The binder covers a largely helical face of its target, a bacterial four-helix bundle protein of the ClbS/DfsB family. Nonpolar and aromatic side chains run across this surface, with charged and polar groups among them. The binder, a 63-residue miniprotein, lays two helices and their connecting loop against it.

Target sequence: MIDRRELLQNMQAGRSRLESAVAGLRDEQFLAPVLDGGWSIKDVLAHLAFWENRVGDIYLGLVIGELSNLEGENLSVDALNALVYERNRLTPLAQVRENESWAYQALKRFAAAASEEHLFSPTCFAWTRGHPFVEWIIGNTYEHYDEHLPVLLAWRKKQPG

Starting binder: MTREERLKEAFKVLKEMLQAAIEDYSDSPGKETSEDNFINVLDRFRNRMSIIEKALEKEKEQQ

In silico complex, binder last:
Amino acid sequence: MIDRRELLQNMQAGRSRLESAVAGLRDEQFLAPVLDGGWSIKDVLAHLAFWENRVGDIYLGLVIGELSNLEGENLSVDALNALVYERNRLTPLAQVRENESWAYQALKRFAAAASEEHLFSPTCFAWTRGHPFVEWIIGNTYEHYDEHLPVLLAWRKKQPG
Amino acid sequence: MTREERLKEAFKVLKEMLQAAIEDYSDSPGKETSEDNFINVLDRFRNRMSIIEKALEKEKEQQ
Repeated sequence: MIDRRELLQNMQAGRSRLESAVAGLRDEQFLAPVLDGGWSIKDVLAHLAFWENRVGDIYLGLVIGELSNLEGENLSVDALNALVYERNRLTPLAQVRENESWAYQALKRFAAAASEEHLFSPTCFAWTRGHPFVEWIIGNTYEHYDEHLPVLLAWRKKQPG
Repeated sequence: MTREERLKEAFKVLKEMLQAAIEDYSDSPGKETSEDNFINVLDRFRNRMSIIEKALEKEKEQQ
């Protein structure tokens, strides 16, 4: 199991990989629907932001012992992703980028500030089935970025310059 | 850790995160879009902390 220092190092490294993948792009490039499934880079960022923000909602539900108000808990992952995609179609790029940045920063602050027990104890919360909460942070930050990076990097490799 | 202790810990962490977010925003006063997103961030923290406070009140009533 990783510790807090390694967690924070991995989060920063994953963030740097994501930021590098989109560095220097023009707004038109963020908006072009050129990725798998007709997604734009803006769509990927809105998708990442949703899952990053959801980690906070999961934490709250675990702490209070009530998970019944989690958005889309009765939807498949694919259906929920489609809902998020449609919801953000008209959201301005700058707003999507800032929402995603704040969502990540919230998880980084949580990783730095939360108790060792809340992050790493496999039994602190009854409904995690022996999985420590930190796995939701990991799975929705750098592991999630790495799931999208291959398609972003493949597209970028084809760009002039 | 008791349920009350977990609730208090979560409130403390959310409060620290909110204070850090305010400091970061104050260092980079944003454009209108940045201000709108910051208001949404504040509302998210406020709502989560309020839910925890209500849960803590229920714990005290059961004591």

All structures here are computer models, and every effect on binding is predicted from them rather than measured. Each trial makes one change to the incumbent, the best design so far, and is compared with it.

## Trial 1: A20Y

Binder A20, in the first helix, only grazes target R109, so what does A20Y do? Predicted binding is weaker, and the starting design stays. The tyrosine rests against R109, but binder F38 loses contact with target W102. The large ring may gain its contact at the cost of the fit nearby.

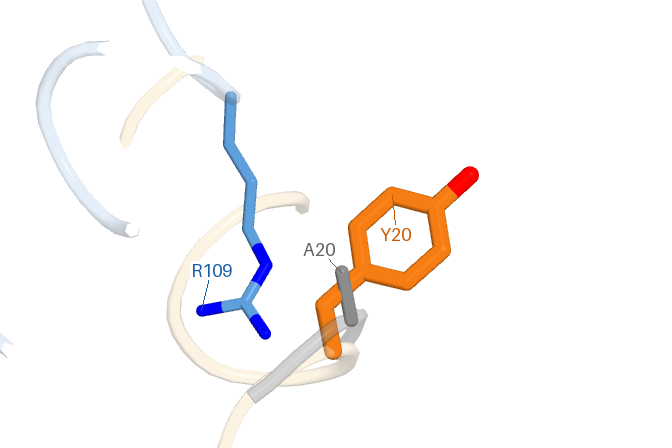
A20Y beside target R109, with the old side chain in gray, the new one in orange and target residues in blue. Each close-up shows one of several predicted models, with close polar atoms joined by dashes; a bond that most other predictions lack is treated as absent in the text.

## Trial 2: E9Y

What follows from E9Y, where the first helix's glutamate lies against target S115 and H118? Predicted binding is much weaker, and the change is dropped. The binder cannot be placed reliably, so there are no trustworthy new contacts to interpret. A bulky ring may fit this spot poorly.

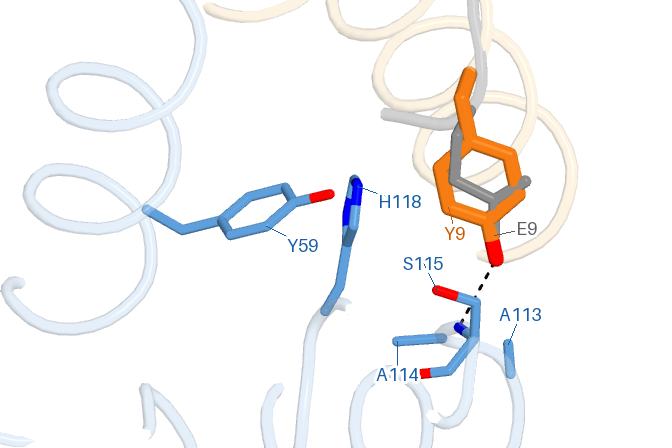
E9Y with target Y59, A113, A114, S115 and H118.

## Trial 3: M17Q

Binder M17 reaches from the first helix to target A106, R109 and F110. How does the more polar side chain of M17Q fare? It weakens predicted binding. The glutamine hydrogen-bonds to the A106 backbone and still meets F110, but leaves R109, while binder V13 loses target A113. One likely reading is that a hydrogen bond does not repay the loss of methionine's nonpolar surface.

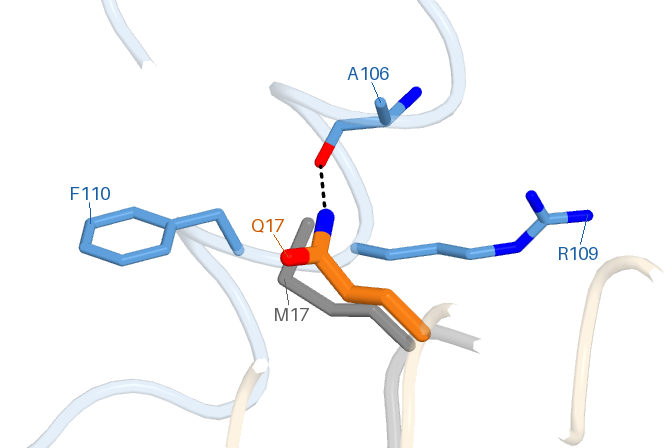
M17Q with target A106, R109 and F110.

## Trial 4: R6S

Early in the first helix, binder R6 leans on target F125. What happens when R6S shortens it? Predicted binding is much stronger, and this design becomes the incumbent. The serine hydrogen-bonds to target H118. Elsewhere, binder M1 gains a backbone hydrogen bond with target E117, and binder R3 and A55 settle against target I64. Removing the long arginine probably lets this end of the binder sit closer, with a hydroxyl in reach of the histidine.

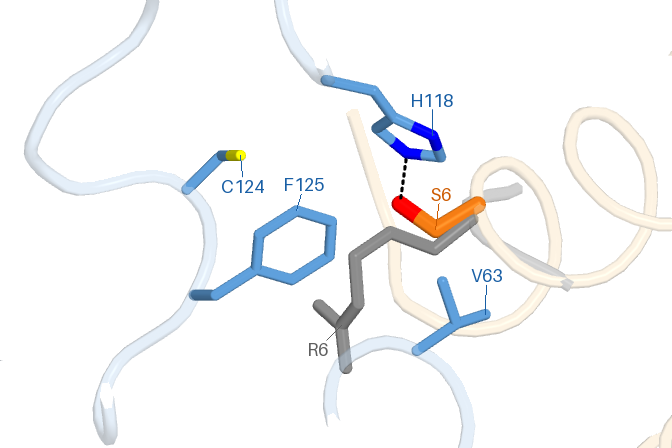
R6S with target V63, H118, C124 and F125.

## Trial 5: V13A

What is the effect of V13A, at a first-helix valine that nestles against target F110, A113 and A114? The incumbent holds, as predicted binding is weaker. Alanine reaches only A113. Binder M1 and E9 also lose target H118, and E9 loses a hydrogen bond to the target's S115 backbone. Valine's branches seem to fill a nonpolar hollow and steady the neighboring contacts.

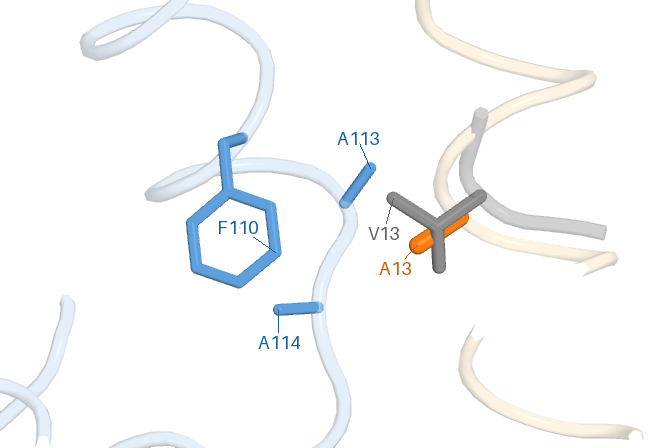
V13A with target F110, A113 and A114.

## Trial 6: E9D

In the incumbent, binder E9 touches target S115 and H118 and hydrogen-bonds to the S115 backbone. Does E9D, which keeps the charge on a shorter chain, make a difference? Predicted binding is about the same, so E9 stays. The aspartate hardly reaches either residue, which suggests that the glutamate's direct contacts contribute little.

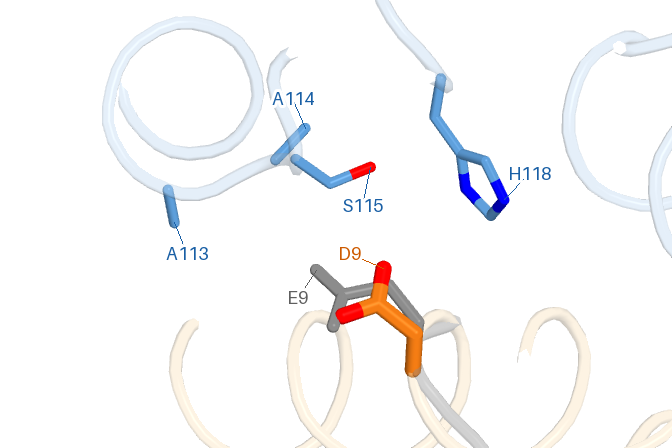
E9D with target A113, A114, S115 and H118.

## Trial 7: A10M

Binder A10 faces target Y59 and V63 from the first helix. What does the longer nonpolar chain of A10M bring? The result is weaker predicted binding. Methionine keeps both partners and adds target L60, so the contacts alone do not explain the loss. The helices may lie too close here to house it comfortably.

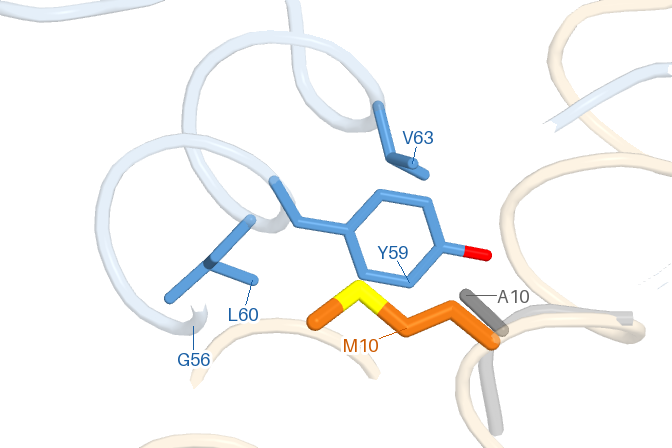
A10M with target G56, Y59, L60 and V63.

## Trial 8: T33Y

In the connecting loop, binder T33 rests on target E98 and W102. How does T33Y compare? Predicted binding is essentially unchanged, and the threonine is kept. Tyrosine meets the same residues, while binder N37 gains hydrogen bonds to target E98 and the Q95 backbone. The loop appears to have room for a ring, though the added polar contacts bring no evident benefit.

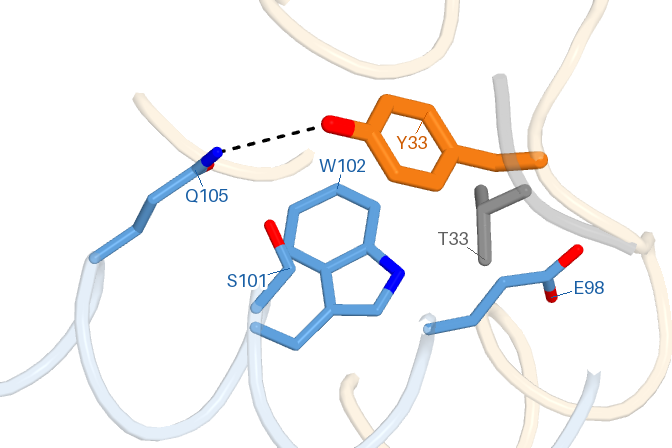
T33Y with target E98, S101, W102 and Q105.

## Trial 9: E9Y

With S6 now in the binder, what does E9Y do to the site where glutamate contacts target S115 and H118? Predicted binding is again much weaker. This time the tyrosine can be placed: it lies against target A114 and S115 and hydrogen-bonds to the backbone of A113 and S115. It leaves H118, and binder V13 loses A113. Since aspartate is tolerated with little contact, the likelier problem is the ring's bulk, or perhaps the missing negative charge.

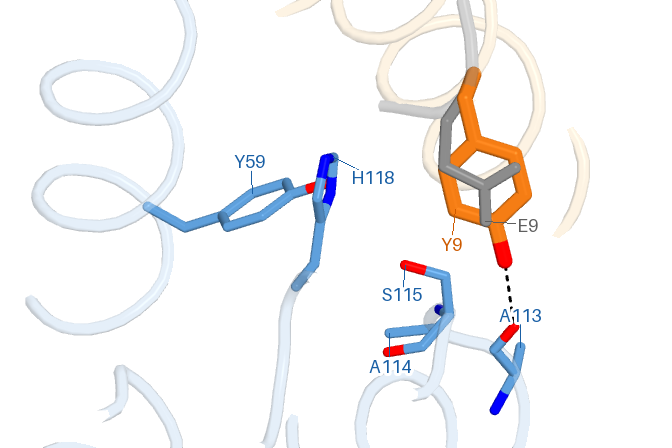
E9Y in the S6 binder, with target Y59, A113, A114, S115 and H118.

## Trial 10: N37I

Near the start of the second helix, binder N37 touches target E98. What comes of making it nonpolar with N37I? Predicted binding is stronger, and the new incumbent carries R6S/N37I. Isoleucine spans target Q95, E98 and N99, and binder T33 gains a hydrogen bond to target W102. Although its partners are polar, their side chains have carbon stems, which a compact, branched residue can plausibly cover well.

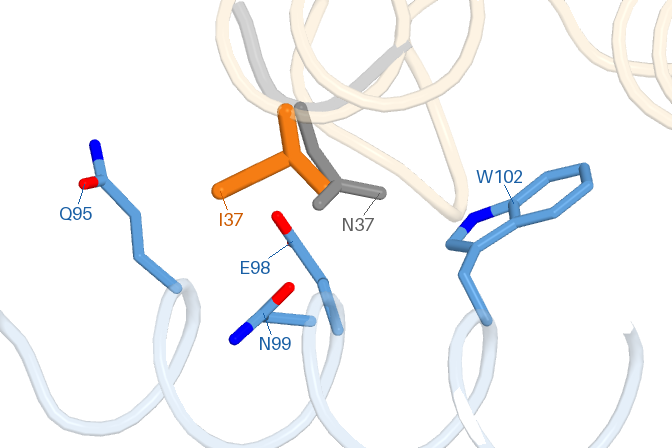
N37I with target Q95, E98, N99 and W102.

## Trial 11: K8L

Binder K8, in the first helix, has no lasting contact with the target. Does K8L matter? Predicted binding holds level, and the incumbent stays. Leucine finds no partner either, presumably because this position points away from the interface.

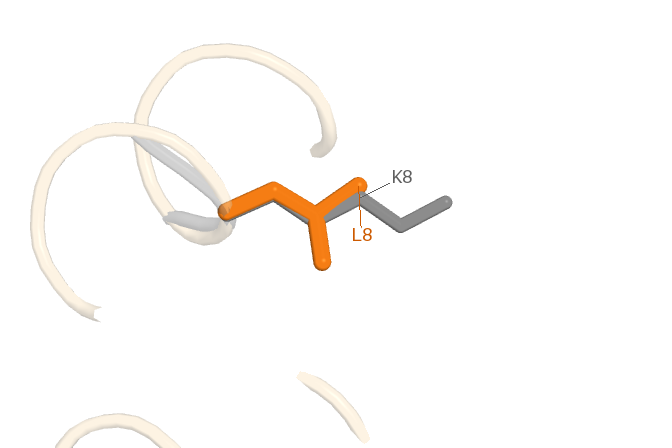
K8L, with no target residue near enough to be drawn.

## Trial 12: F38R

The ring of binder F38, in the second helix, sits against target W102. How does the design respond to F38R? Its predicted binding is much weaker. Arginine makes no stable target contact, and binder T33 loses both its hydrogen bond and its packing with W102. The phenylalanine probably shields the tryptophan and supports the adjacent loop, jobs ill suited to a flexible, charged chain.

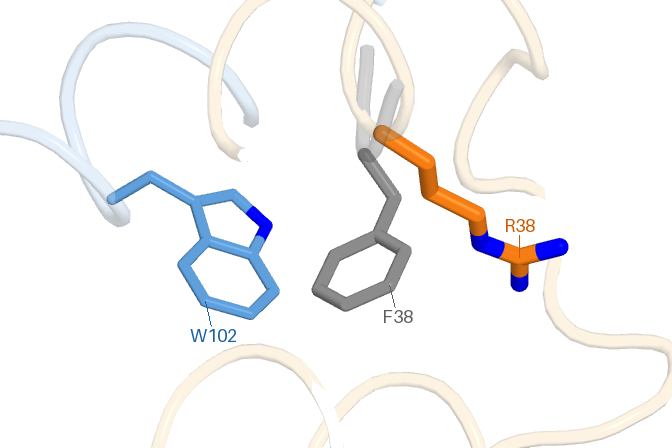
F38R with target W102.

## Trial 13: A20L

Binder A20 now rests against target R109. What does A20L do there? Predicted binding hardly moves, so alanine remains. Leucine touches the same arginine and nothing new. Taken with the tyrosine result, obtained in the starting design, this suggests room for moderate bulk but no reward for it.

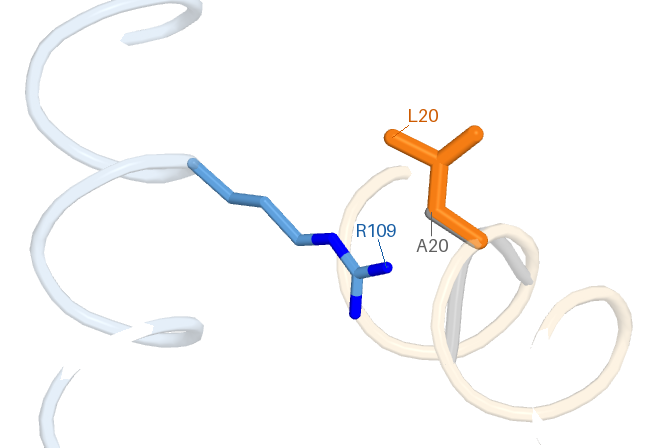
A20L with target R109.

## Trial 14: D36K

What does the charge reversal D36K do at a second-helix position with no regular target partner? Predicted binding stays about where it is, and the change is not kept. Lysine just brushes target Q95. Binder A21 loses contact with target W102, and binder T33 its hydrogen bond to that residue, so neither interaction looks essential.

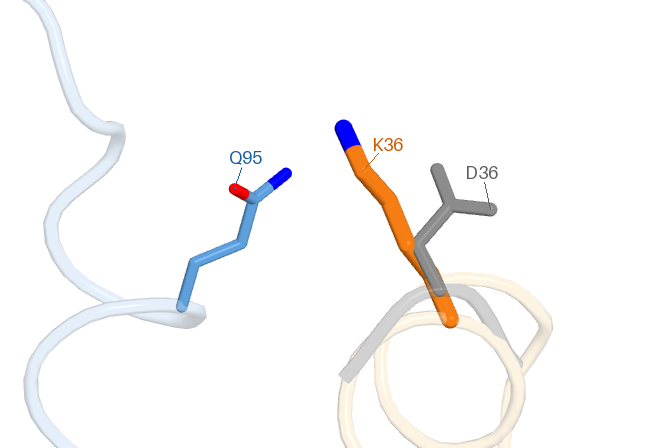
D36K with target Q95.

## Trial 15: K8E

Does K8E, a charge reversal at the binder lysine that stands clear of the target, have an effect? There is no appreciable change in predicted binding, and K8 stays. Glutamate also remains out of contact. Positive, negative and nonpolar side chains all serve alike, as expected of an exposed position.

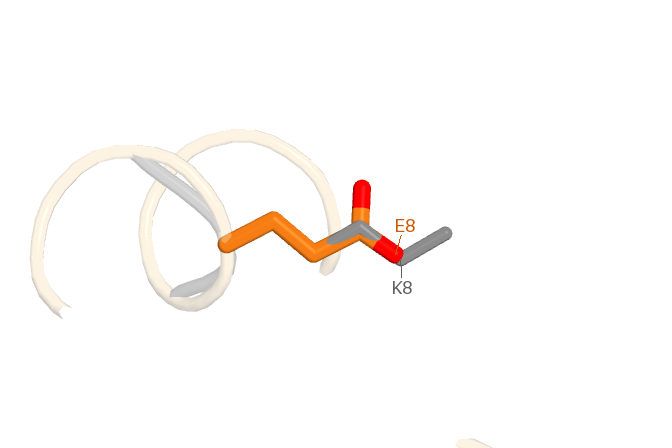
K8E, with no target residue within drawing range.

## Trial 16: I37R

Binder I37 covers target Q95, E98 and N99. How does I37R fare beside that glutamate? Predicted binding is much weaker, and isoleucine is retained. The arginine forms no salt bridge with E98 and lies instead against N99 and W102. Farther along the helix, binder R48 loses its hydrogen bond to the target's N53 backbone. A long, charged chain seems to fit worse here than either isoleucine or the original asparagine.

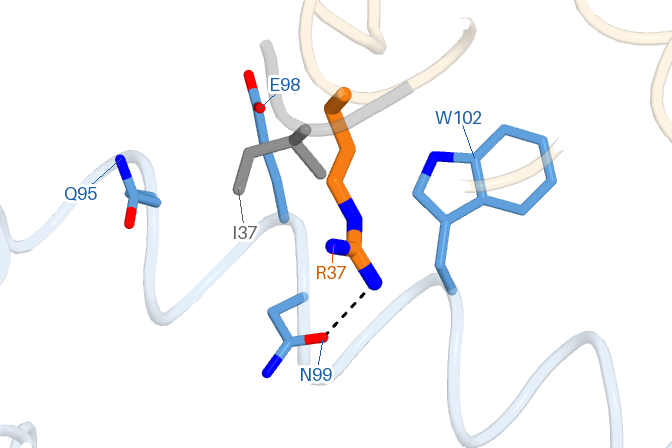
I37R with target Q95, E98, N99 and W102.

## Trial 17: D24E

Late in the first helix, binder D24 forms a salt bridge with target R109. What does the extra carbon of D24E do? Predicted binding comes out weaker. The glutamate turns to target S101, making a hydrogen bond, and to W102. Binder E16 takes over the bridge to R109, and binder R3 gains a hydrogen bond to the target's V63 backbone. However, binder V13 loses target A113, A21 loses W102, and T33 loses its hydrogen bond to W102. The longer chain apparently shifts the binder into a less favorable position.

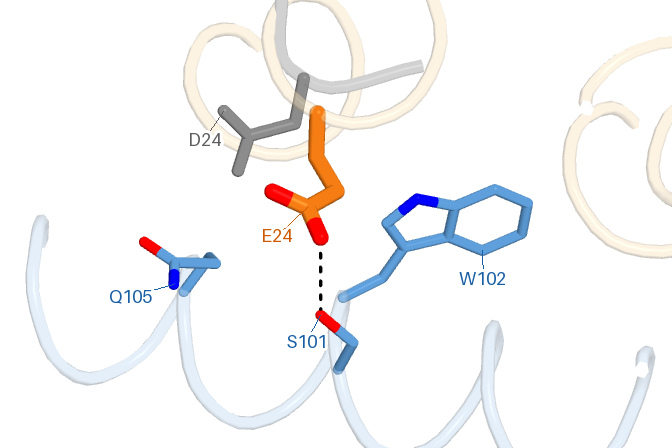
D24E with target S101, W102 and Q105, the old binder being overlaid on the new pose.

## Trial 18: R48Y

From the second helix, binder R48 lies across target G56 and L60, forms a salt bridge with D57 and hydrogen-bonds to the N53 backbone. What happens with R48Y? Predicted binding is about equal, and arginine stays. Tyrosine covers G56, D57 and L60 and hydrogen-bonds to both the side chain and backbone of D57, while binder R44 picks up the salt bridge. Both residues offer a broad surface with a polar tip, which may explain why one can stand in for the other.

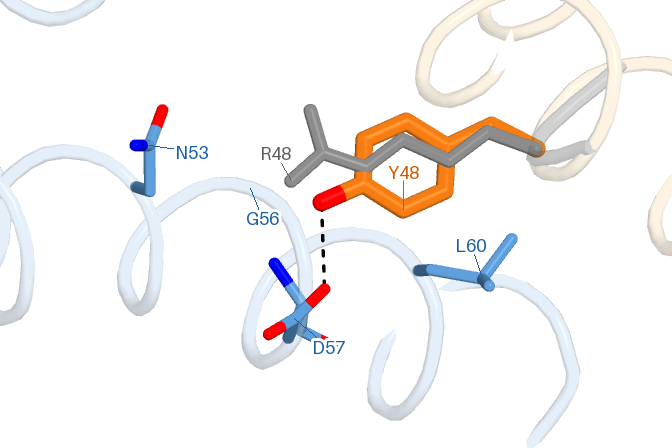
R48Y with target N53, G56, D57 and L60.

## The resulting design

The best design overall carries R6S/N37I. Its interface is modelled with confidence, and its predicted binding is much stronger than that of the starting binder.

Final binder: MTREESLKEAFKVLKEMLQAAIEDYSDSPGKETSEDIFINVLDRFRNRMSIIEKALEKEKEQQ

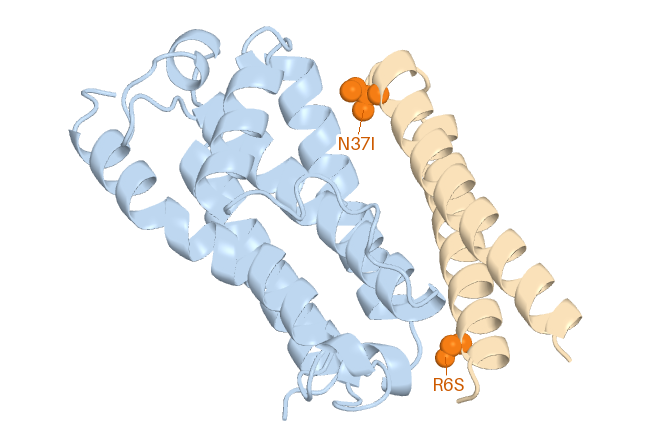
The final complex, with the target in pale blue, the binder in pale orange and the side chains that differ from the start as orange spheres.

## What this target wants

Along the binder's first helix, the predictions favor a close fit of modest side chains: serine at 6 to reach target H118, alanine at 10 against target Y59 and V63, and valine at 13 and methionine at 17 around target F110. Position 9 accepts either acidic residue, while 24 does better with aspartate, paired with target R109, than with glutamate.

On the second helix, they favor phenylalanine at 38 against target W102 and isoleucine at 37 over target Q95, E98 and N99. Position 48 takes arginine or tyrosine, each able to cover target L60 and bond to D57. Binder L7, I51, I52 and A55 also line the target's L60, V63 and I64 patch, though their importance is untested. Positions 8, 33 and 36 tolerate the replacements tried.

The predictions argue against arginine at 6, 37 or 38, tyrosine at 9 or 20, methionine at 10, trimming 13 to alanine and making 17 polar. Added contacts are a poor guide on their own, since several changes gain them and still weaken predicted binding. What this surface appears to favor is a side chain that fits its own site and leaves the neighboring packing intact.